Mutations in a minibinder against the Veg protein

The target was the Veg protein from Bacillota.

Target sequence: MASRNPLDGKNQLQEIRKNIEGYVGQKIVLKANKGRKKTTVREGILEETYPSIFIVRIDGKFDDSVRRVSYSYSDILTETVEITICNDGEETRVS

Starting binder sequence: DLYMERMKEISKSILEEVLRELGFENAKVSIEEKDDGFLFQVELDSEDEDGPVINLAVRGDEVLIFAHRGEPENEEYEEAIRNLFIEKLKKYQ

Predicted structure:
């Protein structure tokens, strides 16, 4: 299993960030746990990235409302949030 | 650059005032910079690692606020902070 060196975690976050940055503009699916409750699943567009977080735009179903939600790269590293990139029927899980 | 630094200082001052007025006495604010803007990460209760978090981005003349992971309690804080922040920002412009 992976090393517990703090620098390894920092490098892993940077790699996740680089991967996420490459998918800006694409449709994604997010699966998130909320404590002890089971997963919530959301679909949206990966809209923008910041150094520690990224933004997903989720459109309203009926009234064209737009909602933006932030997630952190550490959420991906700890598997609190699982993200799948959807590209023309192809799916890529980011880890 | 000079404009972005001034906007950062103004935005930070406004955010801290908003948090104080809304009663978030233990809030912790961190700042991240980007080429065309900046992000404030706000832990509304710094003593609770699972506590509510919002993020506020300022870029150009836009202010965007995001409830972290879309959690319902964060959405109520997001709305209150957004409304008051924007109100105060208008007084500087």
């Amino acid at each position: 299993m992976a090393s517990r060196n703090p620098l390894d975690g920092k490098n892993q976050l940077q790699e996740i960030r680089k991967n996420i940055e490459g998918y800006v503009g694409q449709k994604i699916v997010l699966k998130a746990n909320k404590g002890r409750k089971k997963t919530t699943v959301r679909e949206g567009i990966l809209e923008e990235t910041y150094p520690s977080i990224f933004i997903v735009r989720i459109d309203g179903k009926f009234d064209d409302s737009v909602r933006r939600v932030s997630y952190s790269y550490s959420d991906i590293l700890t598997e609190t949030v699982e993200i799948t990139i959807c590209n023309d029927g192809e799916e890529t899980r980011v880890s | 650059d000079l404009y972005m630094e001034r906007m950062k200082e103004i935005s930070k001052s406004i955010l801290e005032e908003v948090l104080r007025e809304l009663g978030f006495e233990n809030a912790k604010v961190s700042i991240e910079e980007k080429d065309d803007g900046f992000l404030f990460q706000v832990e509304l209760d710094s003593e609770d690692e699972d506590g509510p978090v919002i993020n506020l981005a300022v870029r150009g003349d836009e202010v965007l606020i995001f409830a972290h992971r879309g959690e319902p309690e964060n959405e109520e804080y997001e709305e209150a902070i957004r409304n008051l922040f924007i109100e105060k920002l208008k007084k500087y412009q």

All structures, and all judgments of whether binding rose, fell or held, were computed rather than measured.

The first candidate carried E32D/L64P/G70I. In the starting binder, the initial parent, Glu32 lay against target Pro51 and hydrogen-bonded to Ser52, Leu64 made no steady contact, and the Gly70 backbone bonded to target Arg42. The variant was predicted to be a severely compromised binder. It could not be placed reliably on the target. Proline may have disrupted the strand at position 64, although its effect was not isolated.

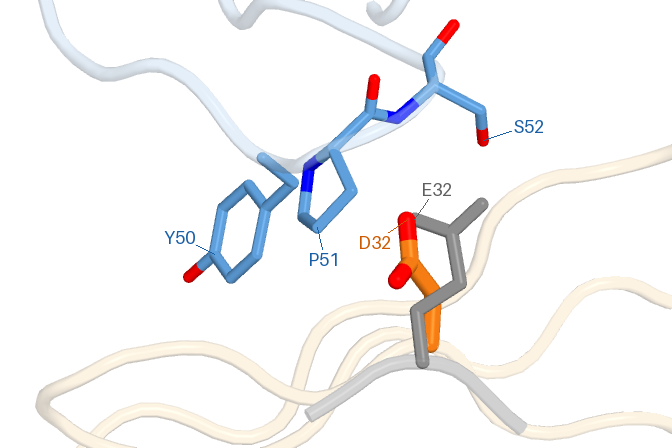
E32D is overlaid on the parent's pose near target Tyr50, Pro51 and Ser52, with the old side chain gray, the new one orange and target residues blue. These views use one predicted model apiece and draw its polar contacts as dashes; only those that persist from model to model count as bonds in the text.

N55Q/R59L/E75P altered binder Asn55, which touched target Ile53 and hydrogen-bonded to Ser70, along with Arg59 and Glu75, the salt-bridge partners of target Glu48 and Arg67. Introducing these mutations lowered the predicted affinity. No dependable complex emerged, but removing both charges while placing proline in a helix offered a plausible explanation.

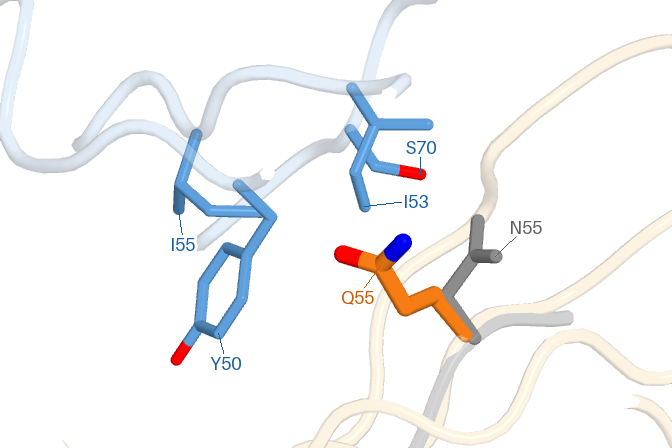
N55Q is overlaid on the parent's pose near target Tyr50, Ile53, Ile55 and Ser70.

L39W/N55L changed binder Asn55 again, together with Leu39, which rested against target Tyr50 and Ile53. The expectation was much weaker binding. The model found no convincing arrangement. Tryptophan may have been too bulky, and a leucine side chain could not hydrogen-bond to target Ser70.

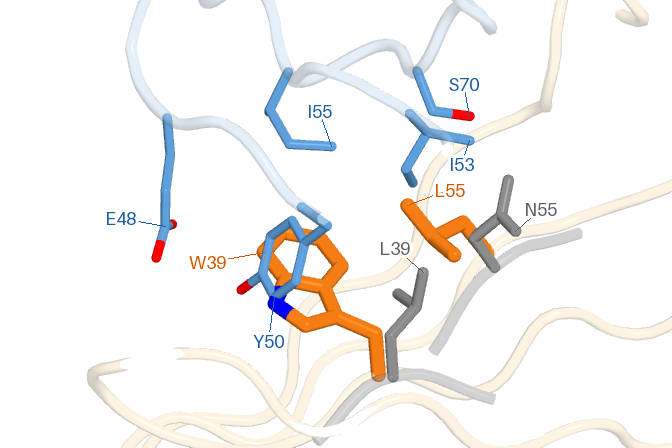
L39W/N55L is overlaid on the parent's pose near target Tyr50, Ile53 and Ser70.

In E33M/R69N, the outgoing Glu33 only grazed target Pro51. Binder Arg69 paired with target Asp75, lay against Tyr71 and bonded through its backbone to Arg42 and Ser70. The computed effect on binding was neutral, and the parent was retained. Asn69 kept the Ser70 and Tyr71 contacts, while binder Ala67 gained a backbone bond to Ser70 and binder Glu71 a salt bridge to Arg42. These gains may have offset the lost links to Asp75.

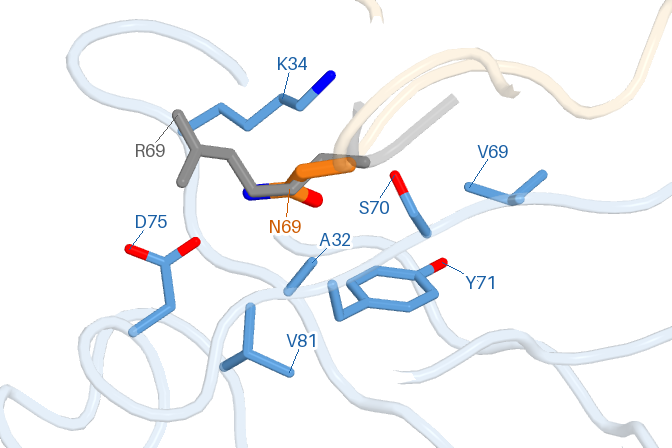
R69N is shown with target Ser70, Tyr71 and Asp75.

E32L/R59K/A67N replaced Glu32 beside target Ser52, Arg59 opposite target Glu48, and Ala67, which brushed target Val69 and Ser70. In the model, this candidate bound about as well as the parent and was not adopted. Leu32 met target Ile53, Lys59 preserved the salt bridge, and Asn67 formed a backbone bond with Ser70. The new contacts perhaps compensated for the hydrogen bonds of Glu32.

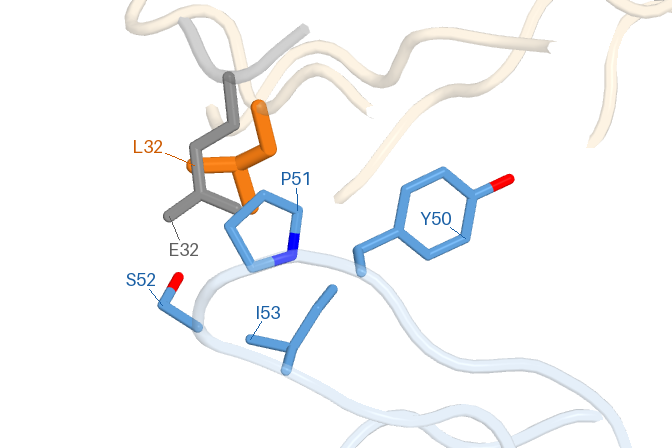
E32L is shown with target Pro51, Ser52 and Ile53.

K34M/L64E/A67P involved binder Lys34, which paired with target Glu48, bonded to the Thr49 backbone and touched Tyr50, plus the largely unengaged Leu64 and Ala67. These mutations raised the predicted affinity, and the candidate became the parent. Met34 lay against target Tyr50 and Pro51, Glu64 formed a salt bridge with target Arg68, and Pro67 made a backbone bond with target Ser70. The added charge pair and a stiffer loop may have outweighed the lost lysine contacts.

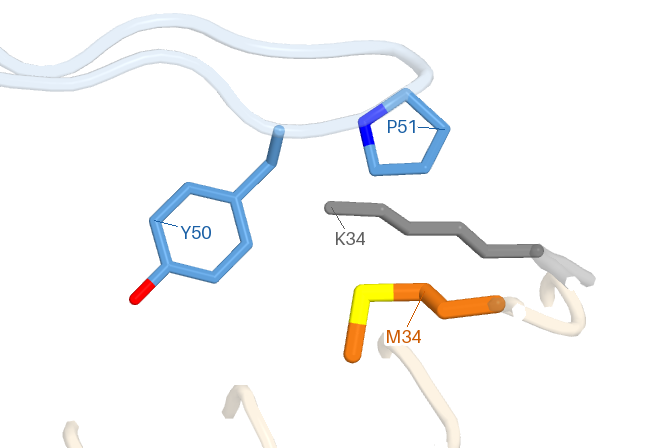
K34M is shown near target Tyr50 and Pro51, with the old binder overlaid on the new pose.

M34R/N55H exchanged that methionine and binder Asn55, the partner of target Ile53 and Ser70. Binding was expected to strengthen, and both mutations were carried forward. Arg34 restored the links to target Glu48 and Thr49 while still covering Tyr50 and Pro51. His55 kept the asparagine's contacts and also packed against Ser70. Both side chains seemed to combine polar bonding with broad contact, though neither was tested alone.

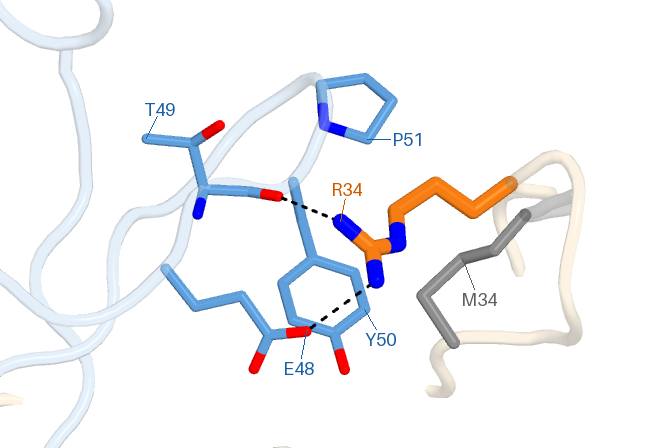
M34R is shown near target Glu48, Thr49, Tyr50 and Pro51, with the old binder overlaid on the new pose.

E43N/E62V removed two glutamates from binder strands, neither in steady contact with the target. The predicted effect was neutral, and the parent stayed. The replacements were equally uninvolved, suggesting that these charges mattered little to recognition.

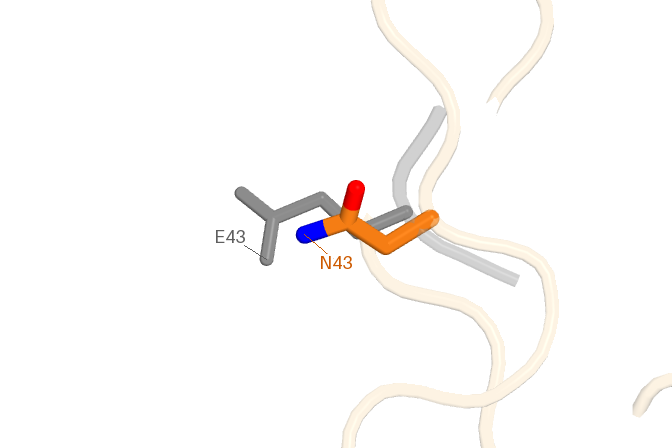
E43N is shown with no target residue near enough to draw.

D36S/S46P/Y77N changed binder Asp36 and Ser46 in loops and Tyr77 in a helix, all without lasting target contacts. The variant was modelled as a poorer binder and was set aside. The new residues made no steady contacts either, so the interface did not explain the decline. An effect on the binder's own fold was possible.

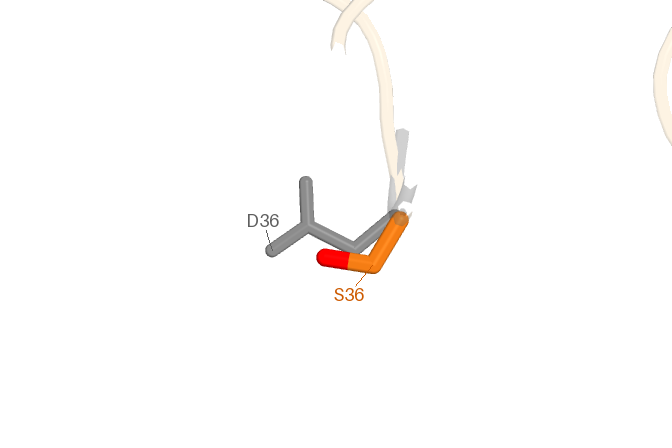
D36S is shown with no target residue near enough to draw.

R59I/R69L/E75D replaced the binder's salt-bridge partners for target Glu48, Asp75 and Arg67. Introducing them left predicted affinity about the same, and the parent was kept. All three bridges disappeared, but Leu69 retained its backbone bonds and lay against target Tyr71 and Lys34. Those bridges were apparently dispensable here, perhaps partly because binder Arg69 had also been close to the like charge of target Lys34.

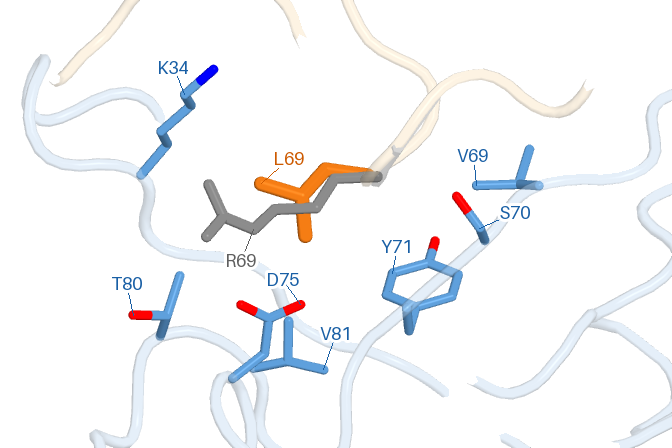
R69L is shown with target Lys34, Ser70, Tyr71 and Asp75.

E32N/H68E/G70V altered Glu32, bonded to target Ser52; His68, which touched target Tyr71 and bonded to Asp75; and Gly70, which skimmed target Arg42 and Val69. Far weaker binding was forecast. Val70 made a backbone bond to Arg42, but Asn32 lost steady contact, Glu68 faced the negative Asp75, and binder Arg34 lost its hold on target Glu48, Thr49 and Tyr50. Charge repulsion and lost polar bonds probably both contributed.

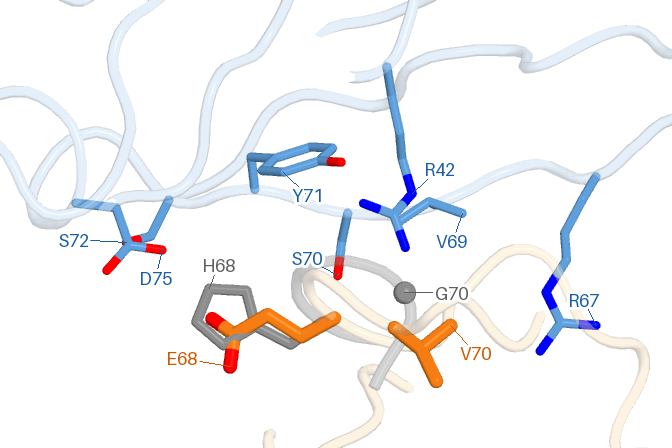
H68E/G70V is shown with target Arg42, Val69, Tyr71 and Asp75.

G37D/Q41L/Y77N changed binder Gly37, Gln41 and Tyr77, none of which held a steady target contact in the parent. The computed effect was favorable, and this candidate became the parent. Asp37 touched and hydrogen-bonded to target Tyr50, which also gained a bond from binder Arg34 and contact with binder Phe66. Leu41 only grazed target Ser52 and Ile53, and Asn77 remained unengaged. Fuller enclosure of the tyrosine was the likeliest benefit, although no mutation was isolated.

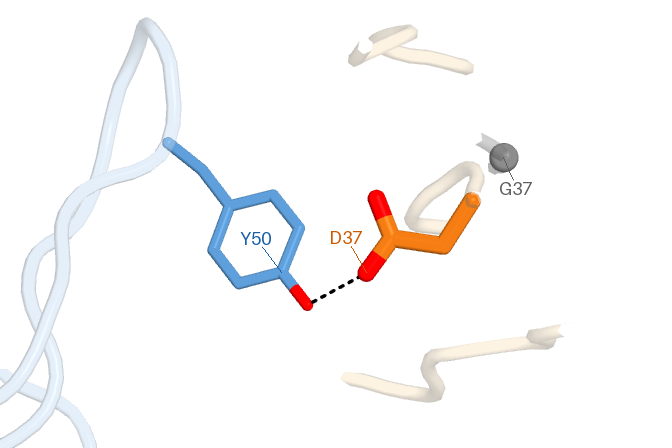
G37D is shown with target Tyr50.

R34E/D37T/R69E replaced Arg34 and Asp37, both bonded to target Tyr50, and Arg69. The arginines also paired with target Glu48 and Asp75, respectively. The variant behaved in the model as a greatly impaired binder. Glu34 paired with target Arg17 instead, Thr37 touched Tyr50 without a hydrogen bond, and Glu69 lost the Asp75 bridge. Negative charges presumably suited these acidic parts of the target poorly.

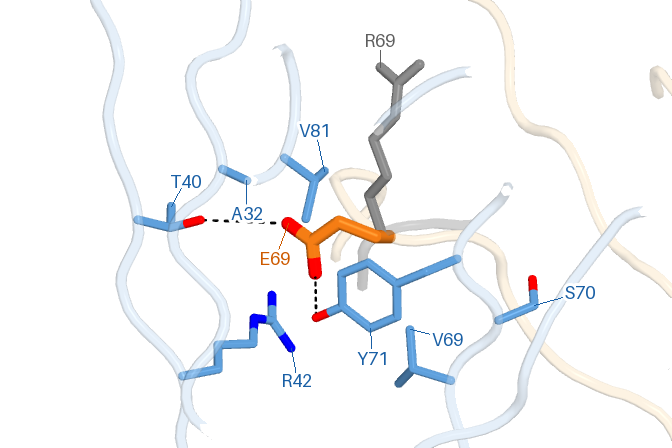
R69E is shown with target Arg42, Ser70 and Tyr71.

E32L/E64L/F66D changed Glu32 at target Ser52, Glu64 at target Arg68, and Phe66, which contacted target Tyr50, Ile55, Arg68, Val69 and Ser70. These mutations sharply lowered the predicted affinity. No reliable complex was obtained. Since E32L had been tolerated in another combination, suspicion fell on the lost salt bridge and on placing a charge where the aromatic ring had been.

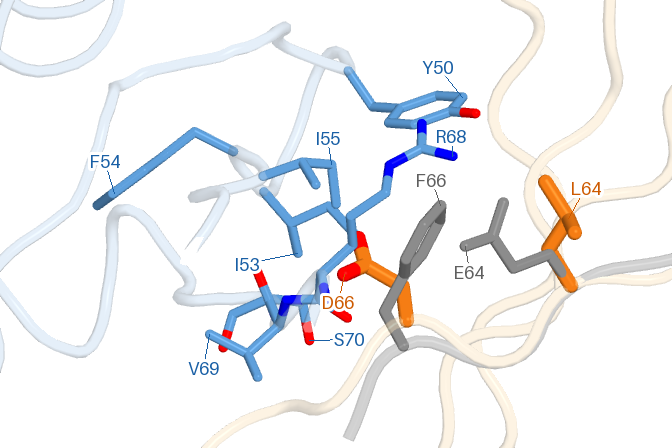
E64L/F66D is overlaid on the parent's pose near target Tyr50, Ile55, Arg68 and Ser70.

R34L/P67G/R69N replaced Arg34 at target Glu48, Thr49 and Tyr50, Pro67 at target Val69 and Ser70, and Arg69 opposite target Asp75. Binding was expected to weaken greatly. Gly67 and Asn69 kept their backbone bonds to Ser70, though the Asp75 bridge was gone. Leu34 touched target Tyr50 and Pro51 without polar bonds, and binder Asp37 left Tyr50. Because R69N had been tolerated earlier, the disrupted tyrosine site and a more flexible loop were likelier causes.

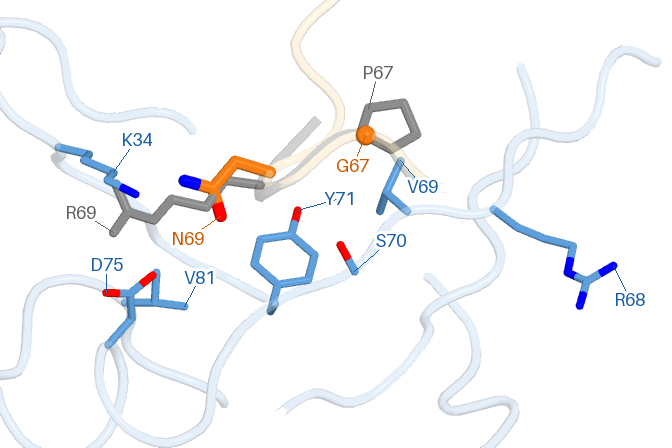
P67G/R69N is shown with target Val69, Ser70, Tyr71 and Asp75.

R34M/E64H exchanged the same Arg34 and binder Glu64, the partner of target Arg68. The predicted effect was unfavorable. Met34 lay against target Tyr50 and Pro51, binder Asp37 again disengaged, and His64 made no steady contact. A restored bridge from binder Glu75 to target Arg67 apparently could not compensate, and the pattern suggested that Arg34 helped position Asp37.

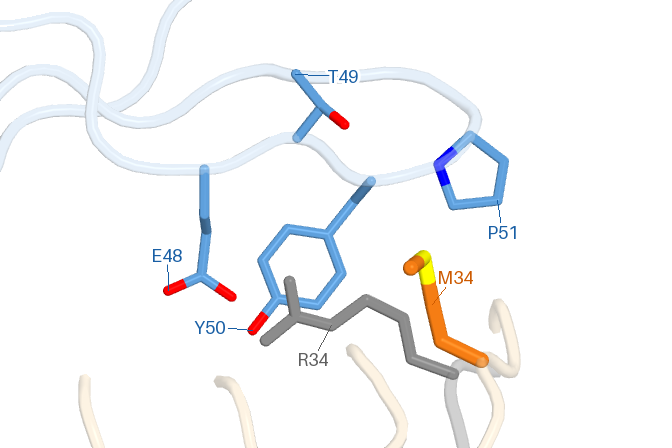
R34M is shown with target Glu48, Thr49, Tyr50 and Pro51.

L39V/E64D/R69E altered Leu39, which lay on target Tyr50 and Ile53, and Glu64 and Arg69, paired with target Arg68 and Asp75. The variant was predicted to be a much poorer binder. Its placement was too uncertain for contacts to be assigned. The shorter side chains may have fallen short of their partners, while Glu69 may have repelled Asp75.

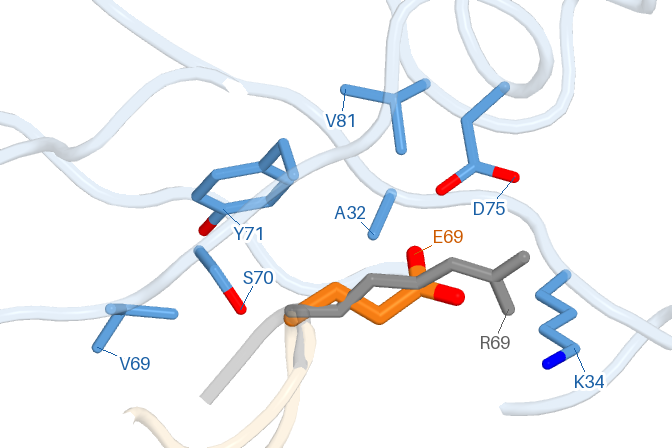
R69E is shown with target Lys34, Tyr71 and Asp75.

The best design was the candidate produced by G37D/Q41L/Y77N. It differed from the start by K34R/G37D/Q41L/N55H/L64E/A67P/Y77N and was predicted to bind far better, in a confidently modelled complex.

Final binder sequence: DLYMERMKEISKSILEEVLRELGFENAKVSIEERDDDFLFLVELDSEDEDGPVIHLAVRGDEVEIFPHRGEPENEENEEAIRNLFIEKLKKYQ

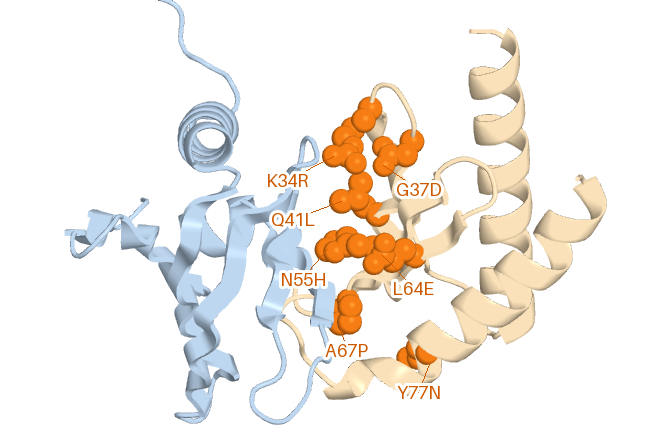
The whole final complex is shown with the target pale blue, the binder pale orange and side chains that differ from the start as orange spheres.

The predictions favored a binder that surrounded target Tyr50 with both polar and nonpolar groups. Binder Arg34 and Asp37 hydrogen-bonded to it, the arginine also reaching target Glu48 and Thr49, while a medium aliphatic side chain at 39 and an aromatic ring at 66 covered it and target Ile53 and Ile55. Around this center, the favored binder had histidine at 55 for target Ser70, glutamate at 64 for target Arg68, and glutamate at 32 for target Ser52, although leucine at 32 was tolerated once. Its loop held Ser70 through the backbones of Pro67 and Arg69, with His68 bonding to target Asp75. Position 69 accepted neutral side chains in some combinations.

The predictions disfavored candidates that placed acids at binder positions 34, 66, 68 or 69, traded Arg34 for a nonpolar residue, resized Leu39, gave up Glu64, or put proline into a strand or helix. All these changes came alongside other mutations, so their individual costs remained inferences.